Student: The surface this nanobody covers combines a helical face, neighboring strand residues and the C-terminal tail of its target, a RelE/StbE family addiction module toxin from Neisseria.

The target sequence is: MLPVEWKLAARLDLIEIIDYIAQENPQAAEKMKRLLDDTAERLGEMPYINRRGRVAGTREKIAHRNYIIVYRITSDKVEILNIVHSRKNYPD

The starting nanobody is: QLQLVESGGGLVQAGGSMRLSCAASRNVVRWIMGWHRQAPGKQRELVAKIHYSDPDYADSVKGRFTISRDNTKNTVYLQMNSLKVEDTAVYYCAAYQLAIGKSYWGQGTQVTVSS

Computed backbone of the complex, before any changes:
Amino acid sequence: MLPVEWKLAARLDLIEIIDYIAQENPQAAEKMKRLLDDTAERLGEMPYINRRGRVAGTREKIAHRNYIIVYRITSDKVEILNIVHSRKNYPD
Amino acid sequence: QLQLVESGGGLVQAGGSMRLSCAASRNVVRWIMGWHRQAPGKQRELVAKIHYSDPDYADSVKGRFTISRDNTKNTVYLQMNSLKVEDTAVYYCAAYQLAIGKSYWGQGTQVTVSS
Repeated sequence: MLPVEWKLAARLDLIEIIDYIAQENPQAAEKMKRLLDDTAERLGEMPYINRRGRVAGTREKIAHRNYIIVYRITSDKVEILNIVHSRKNYPD
Repeated sequence: QLQLVESGGGLVQAGGSMRLSCAASRNVVRWIMGWHRQAPGKQRELVAKIHYSDPDYADSVKGRFTISRDNTKNTVYLQMNSLKVEDTAVYYCAAYQLAIGKSYWGQGTQVTVSS
């Protein structure tokens, strides 16, 4: 079981998501925060089970229908890199 | 609320160069920024995008166009070299907030390349 570390970018992503939801529903925002925190913490248990990410060296966990946790596995920890919306495609 | 304001467009002869700017009304350091273009009667197409310092280009502009950003000014640039008549279009700045999946668009700036 590997320890989980949140990188700054991922912490900022979480804040953006929670603030966005809280504008309409503070209780839903708190519930989402707990879901994302819990999901990220559990990644240390089976870190290789999730699909490889679009960025080389990363993996993706679908934490919610709208949110994906992007992480990587180092020799001694799981690093949470970003949280992205499930519609992560740049507009074309 | 995010506002994007393009500038730098105009008329230029084929083979010439032009630099477009897009000023954002707030910090966009963590966002994907990019340029799209739309020629008359055609669909809007991606020209270039940049996430942090990692650019990506449409095949039709590789080697001629360079996207860059200045995070201290919340501004993204498109340097366009070796311009062709087919580069004539309205160029739009776009921003994408990955965490919440929201896109913002500027009003566009006209680029006209004459032979």

How is each substitution judged?

Tutor: Every effect rests on how a predictive model rates the interface, so structures and outcomes alike are computed, not measured. Each trial alters the nanobody and is compared with the running best.

Student: The first trial changes leucine 98 to proline, in CDR3. What happens?

Tutor: Leu98 makes a backbone-to-backbone hydrogen bond with target His85. With proline, the modelled interface improves, and this becomes the running best. The bond persists, while binder Tyr96 gains a hydrogen bond to the target's Lys88 backbone and binder Ser103 settles against target Pro91. Proline may stiffen the loop in a suitable shape.

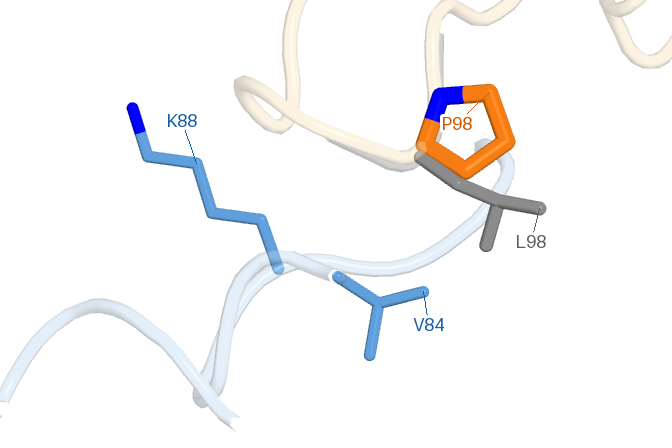
Leucine 98 to proline near target Val84 and Lys88, with the old side chain gray, the new one orange and target residues blue. Only one of the repeated predictions is pictured each time, with dashes for its possible hydrogen bonds; the description keeps to bonds found in a majority of the models.

Student: What about tyrosine 96 to glutamate, also in CDR3?

Tutor: Tyr96 lies against target Asn89, Tyr90 and Pro91, hydrogen bonding to the backbone of Lys88 and Asn89. Predicted affinity decreases. Glutamate forms a salt bridge with target Arg87, but the nanobody shifts, and its Ile32, Gly34 and His36 lose contacts with target Tyr90. The charge pair apparently cannot replace the ring's packing.

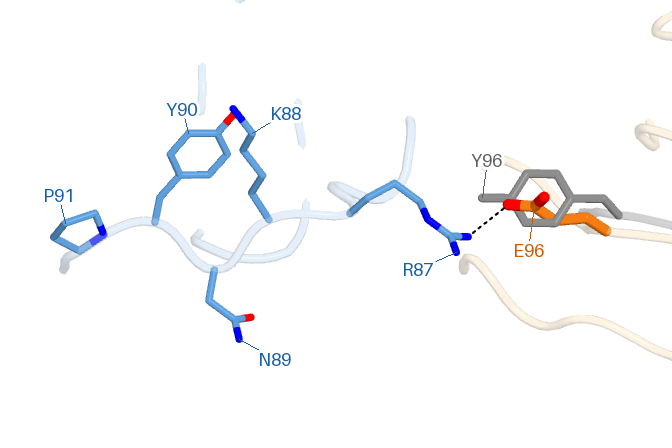
Tyrosine 96 to glutamate, with target residues Arg87 through Pro91.

Student: And tyrosine 96 to isoleucine?

Tutor: This removes the same ring from the target's tail, and the predicted effect is negative. Isoleucine only grazes target Lys88. Binder His36 loses its hydrogen bond to target Tyr90, and binder Ser103 and Trp105 leave target Pro91. Being hydrophobic seems insufficient here.

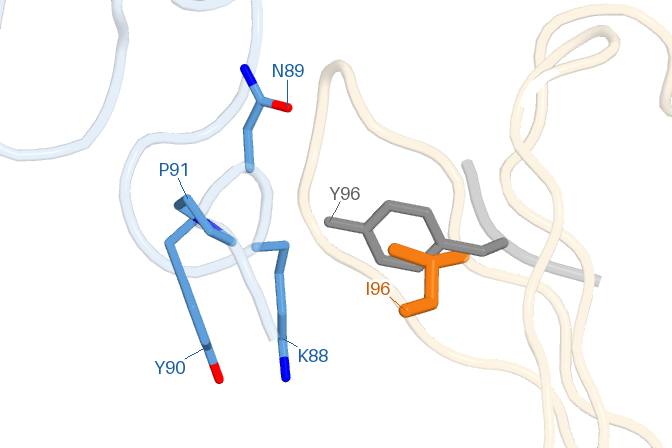
Tyrosine 96 to isoleucine, with target residues Lys88 through Pro91.

Student: What does glycine 101 to tyrosine do?

Tutor: Gly101, in CDR3, just brushes target His85 and Lys88. The modelled interface deteriorates sharply. Tyrosine rests against target His85 and Arg87, but binder His36 loses its bond to target Tyr90, and binder Tyr96 its packing with target Asn89. The added bulk may disturb how the loop meets the tail.

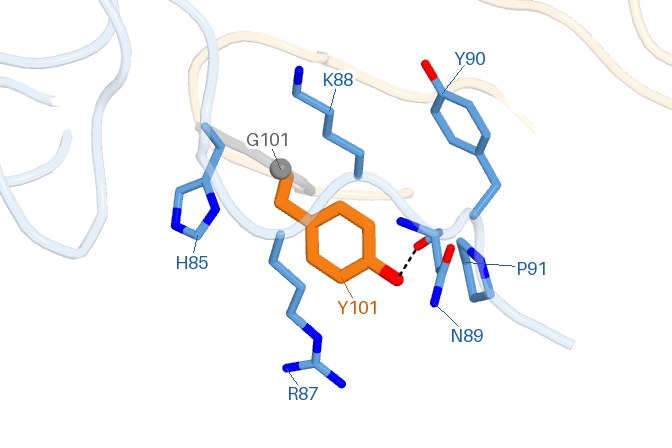
Glycine 101 to tyrosine, with target His85 and Arg87 through Pro91.

Student: How does alanine 99 to valine fare?

Tutor: Ala99, in CDR3, nestles against Asp13 and Ile17 of the target helix. The variant is much less likely to bind, by the model. Valine touches the same residues, but binder Ile100 comes away from target Ile17, suggesting there is little room beyond a methyl group.

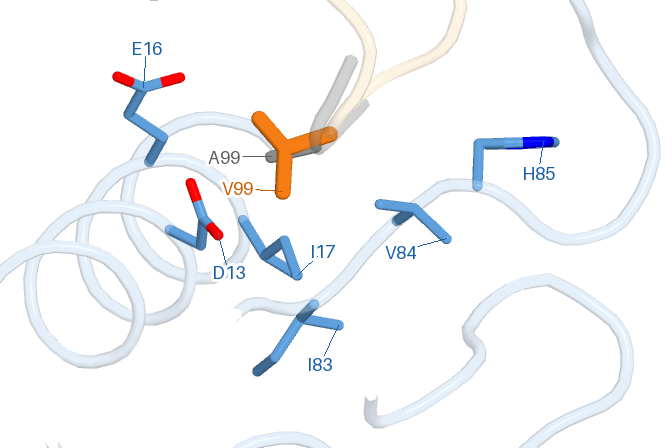
Alanine 99 to valine, with target Asp13, Glu16, Ile17 and Ile83 through His85.

Student: And next door, isoleucine 100 to arginine?

Tutor: Ile100 leans on target Ile17 and Tyr20. The substitution is predicted to be very harmful, and the model cannot place the nanobody reliably. A charged group probably suits this hydrophobic patch poorly.

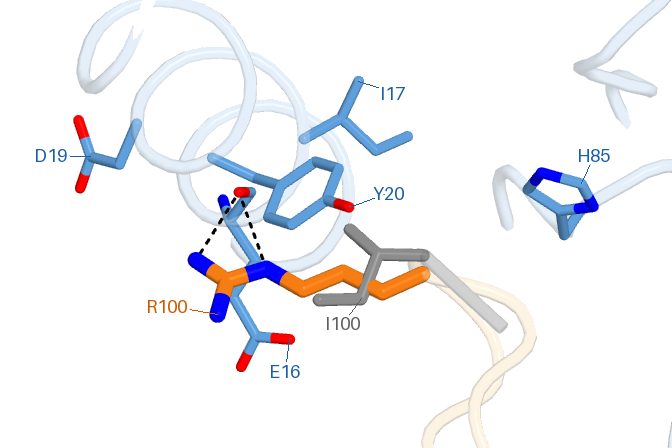
Isoleucine 100 to arginine, with target Glu16, Ile17, Asp19, Tyr20 and His85.

Student: What comes of glycine 101 to leucine?

Tutor: The glycine skims target His85 and Lys88. Predicted affinity decreases steeply, leaving no trustworthy arrangement to inspect. Taken with tyrosine, this suggests the loop needs glycine's small size or backbone freedom.

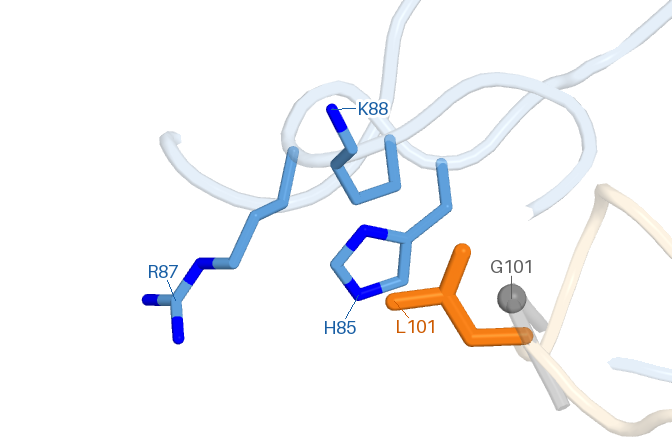
Glycine 101 to leucine, with target His85, Arg87 and Lys88.

Student: How about tyrosine 96 to tryptophan?

Tutor: Tyrosine both packs against the target's tail and bonds to its backbone. With tryptophan, the modelled interface deteriorates. The new ring covers target Lys88 through Pro91, and binder Ala99 gains a backbone hydrogen bond with target His85, but binder Gly34 loses its bond to target Tyr90. Perhaps the larger ring nudges the tail out of place.

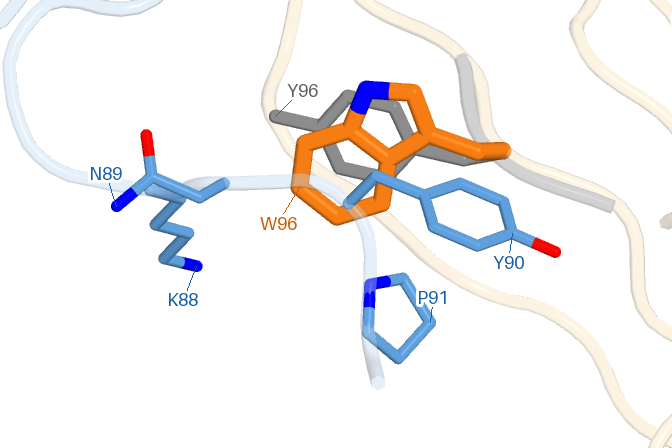
Tyrosine 96 to tryptophan, with target residues Lys88 through Pro91.

Student: What follows from alanine 99 to isoleucine?

Tutor: Alanine's methyl sits against target Asp13 and Ile17. The predicted effect is strongly negative. No dependable binding geometry emerges, so crowding is only an inference, though it agrees with valine.

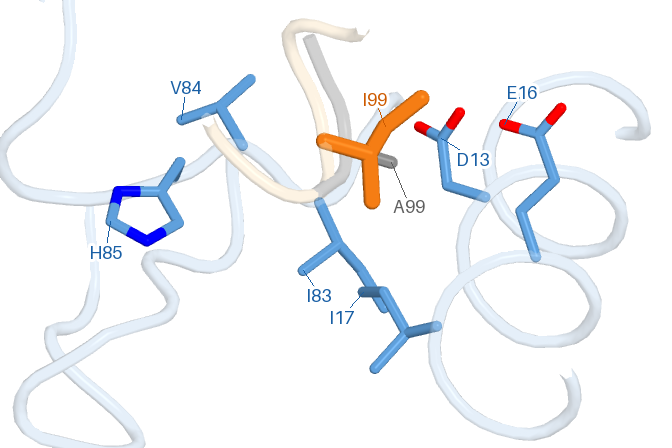
Alanine 99 to isoleucine, with target Asp13, Glu16, Ile17 and Ile83 through His85.

Student: And tyrosine 96 to arginine?

Tutor: The ring being replaced spans target Asn89 through Pro91. By the model, this design is far less likely to bind. Arginine packs only against target Tyr90, which loses its hydrogen bonds from binder Gly34 and His36, and binder Ser103 leaves target Pro91. A flexible, charged chain probably supports the tail poorly.

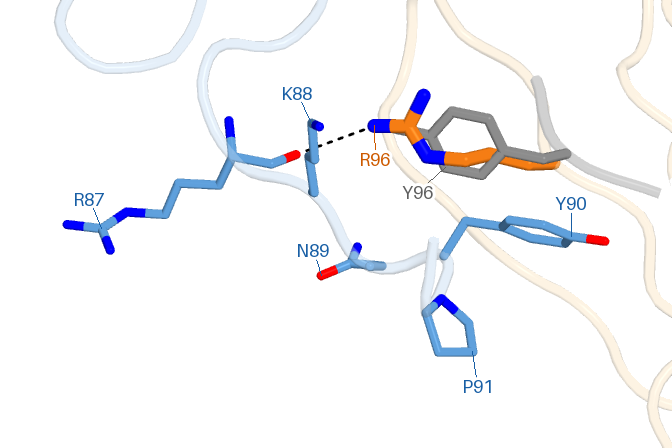
Tyrosine 96 to arginine, with target residues Arg87 through Pro91.

Student: What about tyrosine 96 to phenylalanine?

Tutor: Besides its packing, tyrosine has hydrogen bonds to the target backbone at Lys88 and Asn89. Predicted affinity increases, and Phe96 joins Pro98 in the running best. Phenylalanine lies along target Lys88 through Pro91 without those bonds, and binder Arg30 loses its bond to the target's Ala9 backbone. Across the variants here, the fit of a single six-membered ring seems to matter more than hydrogen bonding.

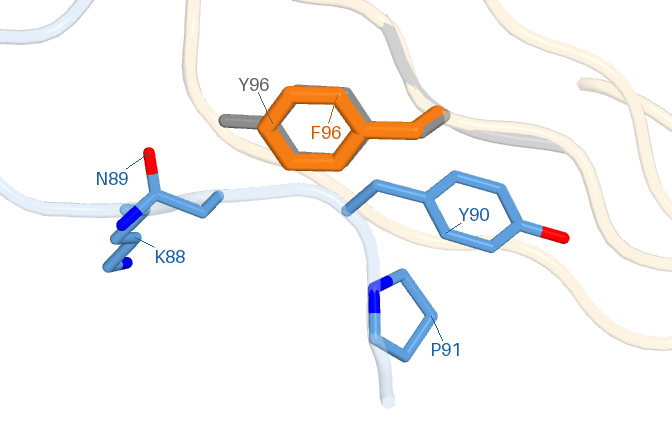
Tyrosine 96 to phenylalanine, with target residues Lys88 through Pro91.

Student: How does alanine 99 to leucine turn out?

Tutor: Ala99 touches target Asp13 and Ile17 and now shares a backbone hydrogen bond with His85. Leucine is predicted to be severely harmful, and the nanobody's placement becomes uncertain. Like valine and isoleucine, it is probably too big.

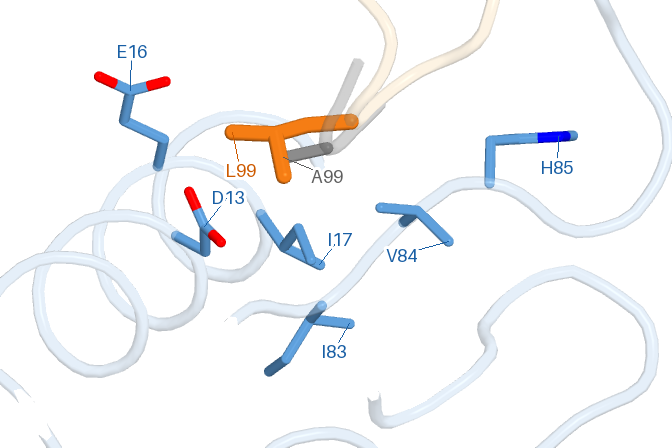
Alanine 99 to leucine, with target Asp13, Glu16, Ile17 and Ile83 through His85.

Student: And serine 103 to isoleucine, further along CDR3?

Tutor: Ser103 rests on target Pro91. The substitution is predicted to be harmless but brings no gain, so serine stays. Isoleucine keeps that contact, while binder His36 takes over from Phe96 in touching the proline. The site appears to tolerate extra bulk.

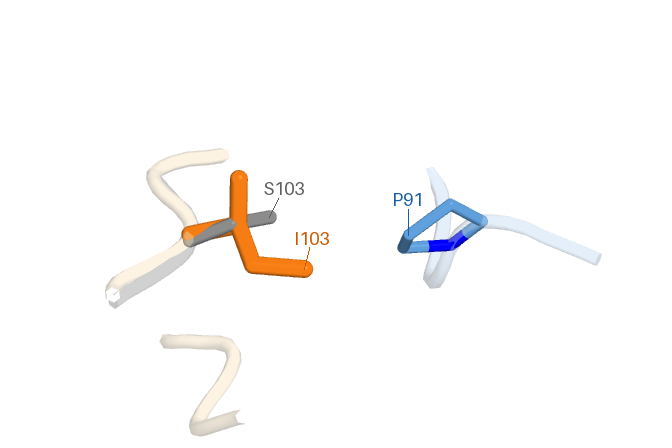
Serine 103 to isoleucine, with target Pro91.

Student: What does proline 98 to leucine do, restoring the starting residue?

Tutor: Pro98 pairs its backbone with that of target His85. The modelled interface deteriorates, so proline stays. Leucine makes the same bond, and the contacts do not explain the difference, though loop stiffness remains plausible.

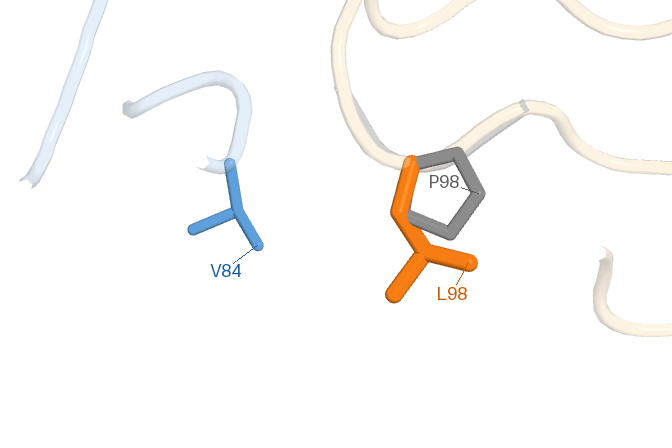
Proline 98 to leucine, with target Val84.

Student: What happens with glycine 34 to glutamate, in CDR1?

Tutor: The backbone of Gly34 hydrogen bonds to target Tyr90. Predicted affinity decreases greatly. Glutamate finds no lasting partner, and binder Ile32 and His36 lose hold of that tyrosine, although binder Arg30 regains its bond to target Ala9. Glycine probably leaves space that the target's ring needs.

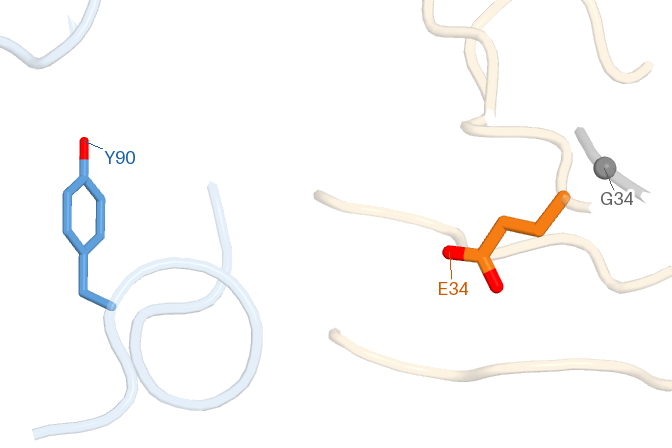
Glycine 34 to glutamate, with target Tyr90.

Student: And serine 103 to threonine?

Tutor: The serine still contacts target Pro91. The predicted effect is positive, and threonine is carried forward. It also touches the proline, with binder His36 again replacing Phe96 there. Isoleucine gives the same contacts, so they do not explain the gain; adding a methyl while keeping a hydroxyl may be what helps.

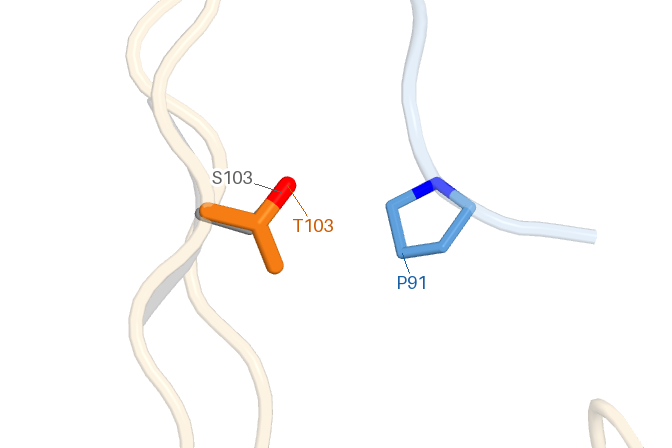
Serine 103 to threonine, with target Pro91.

Student: Which design is best overall?

Tutor: The one combining Phe96, Pro98 and Thr103. By the model, it is far more likely to bind than the starting nanobody, and its interface is predicted with confidence.

Its sequence is: QLQLVESGGGLVQAGGSMRLSCAASRNVVRWIMGWHRQAPGKQRELVAKIHYSDPDYADSVKGRFTISRDNTKNTVYLQMNSLKVEDTAVYYCAAFQPAIGKTYWGQGTQVTVSS

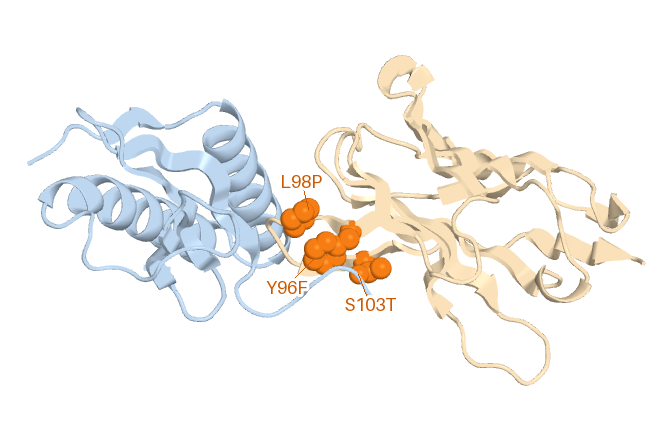
The final complex, with the target pale blue, the nanobody pale orange and side chains that differ from the start as orange spheres.

Student: So what does this target want from a binder?

Tutor: The predictions favor a close fit around the tail. Target Tyr90 is surrounded by binder Ile32, Gly34, His36, Lys49, Ala94 and Phe96, while target Pro91 meets binder His36, Thr103 and Trp105. Of the residues tried, phenylalanine is preferred at 96 and threonine at 103.

They also favor binder Pro98 and a small Ala99 bonding to the target's His85 backbone, with a hydrophobic Ile100 against target Ile17 and Tyr20. Binder Arg30 forms salt bridges with target Asp13 and Glu16, and binder Gln97 hydrogen bonds to the latter, though no trial tests either position.

The predictions argue against enlarging the binder's Gly34, Ala99 or Gly101, placing a charge at 96 or 100, or trading the single ring at 96 for an aliphatic chain or a larger ring.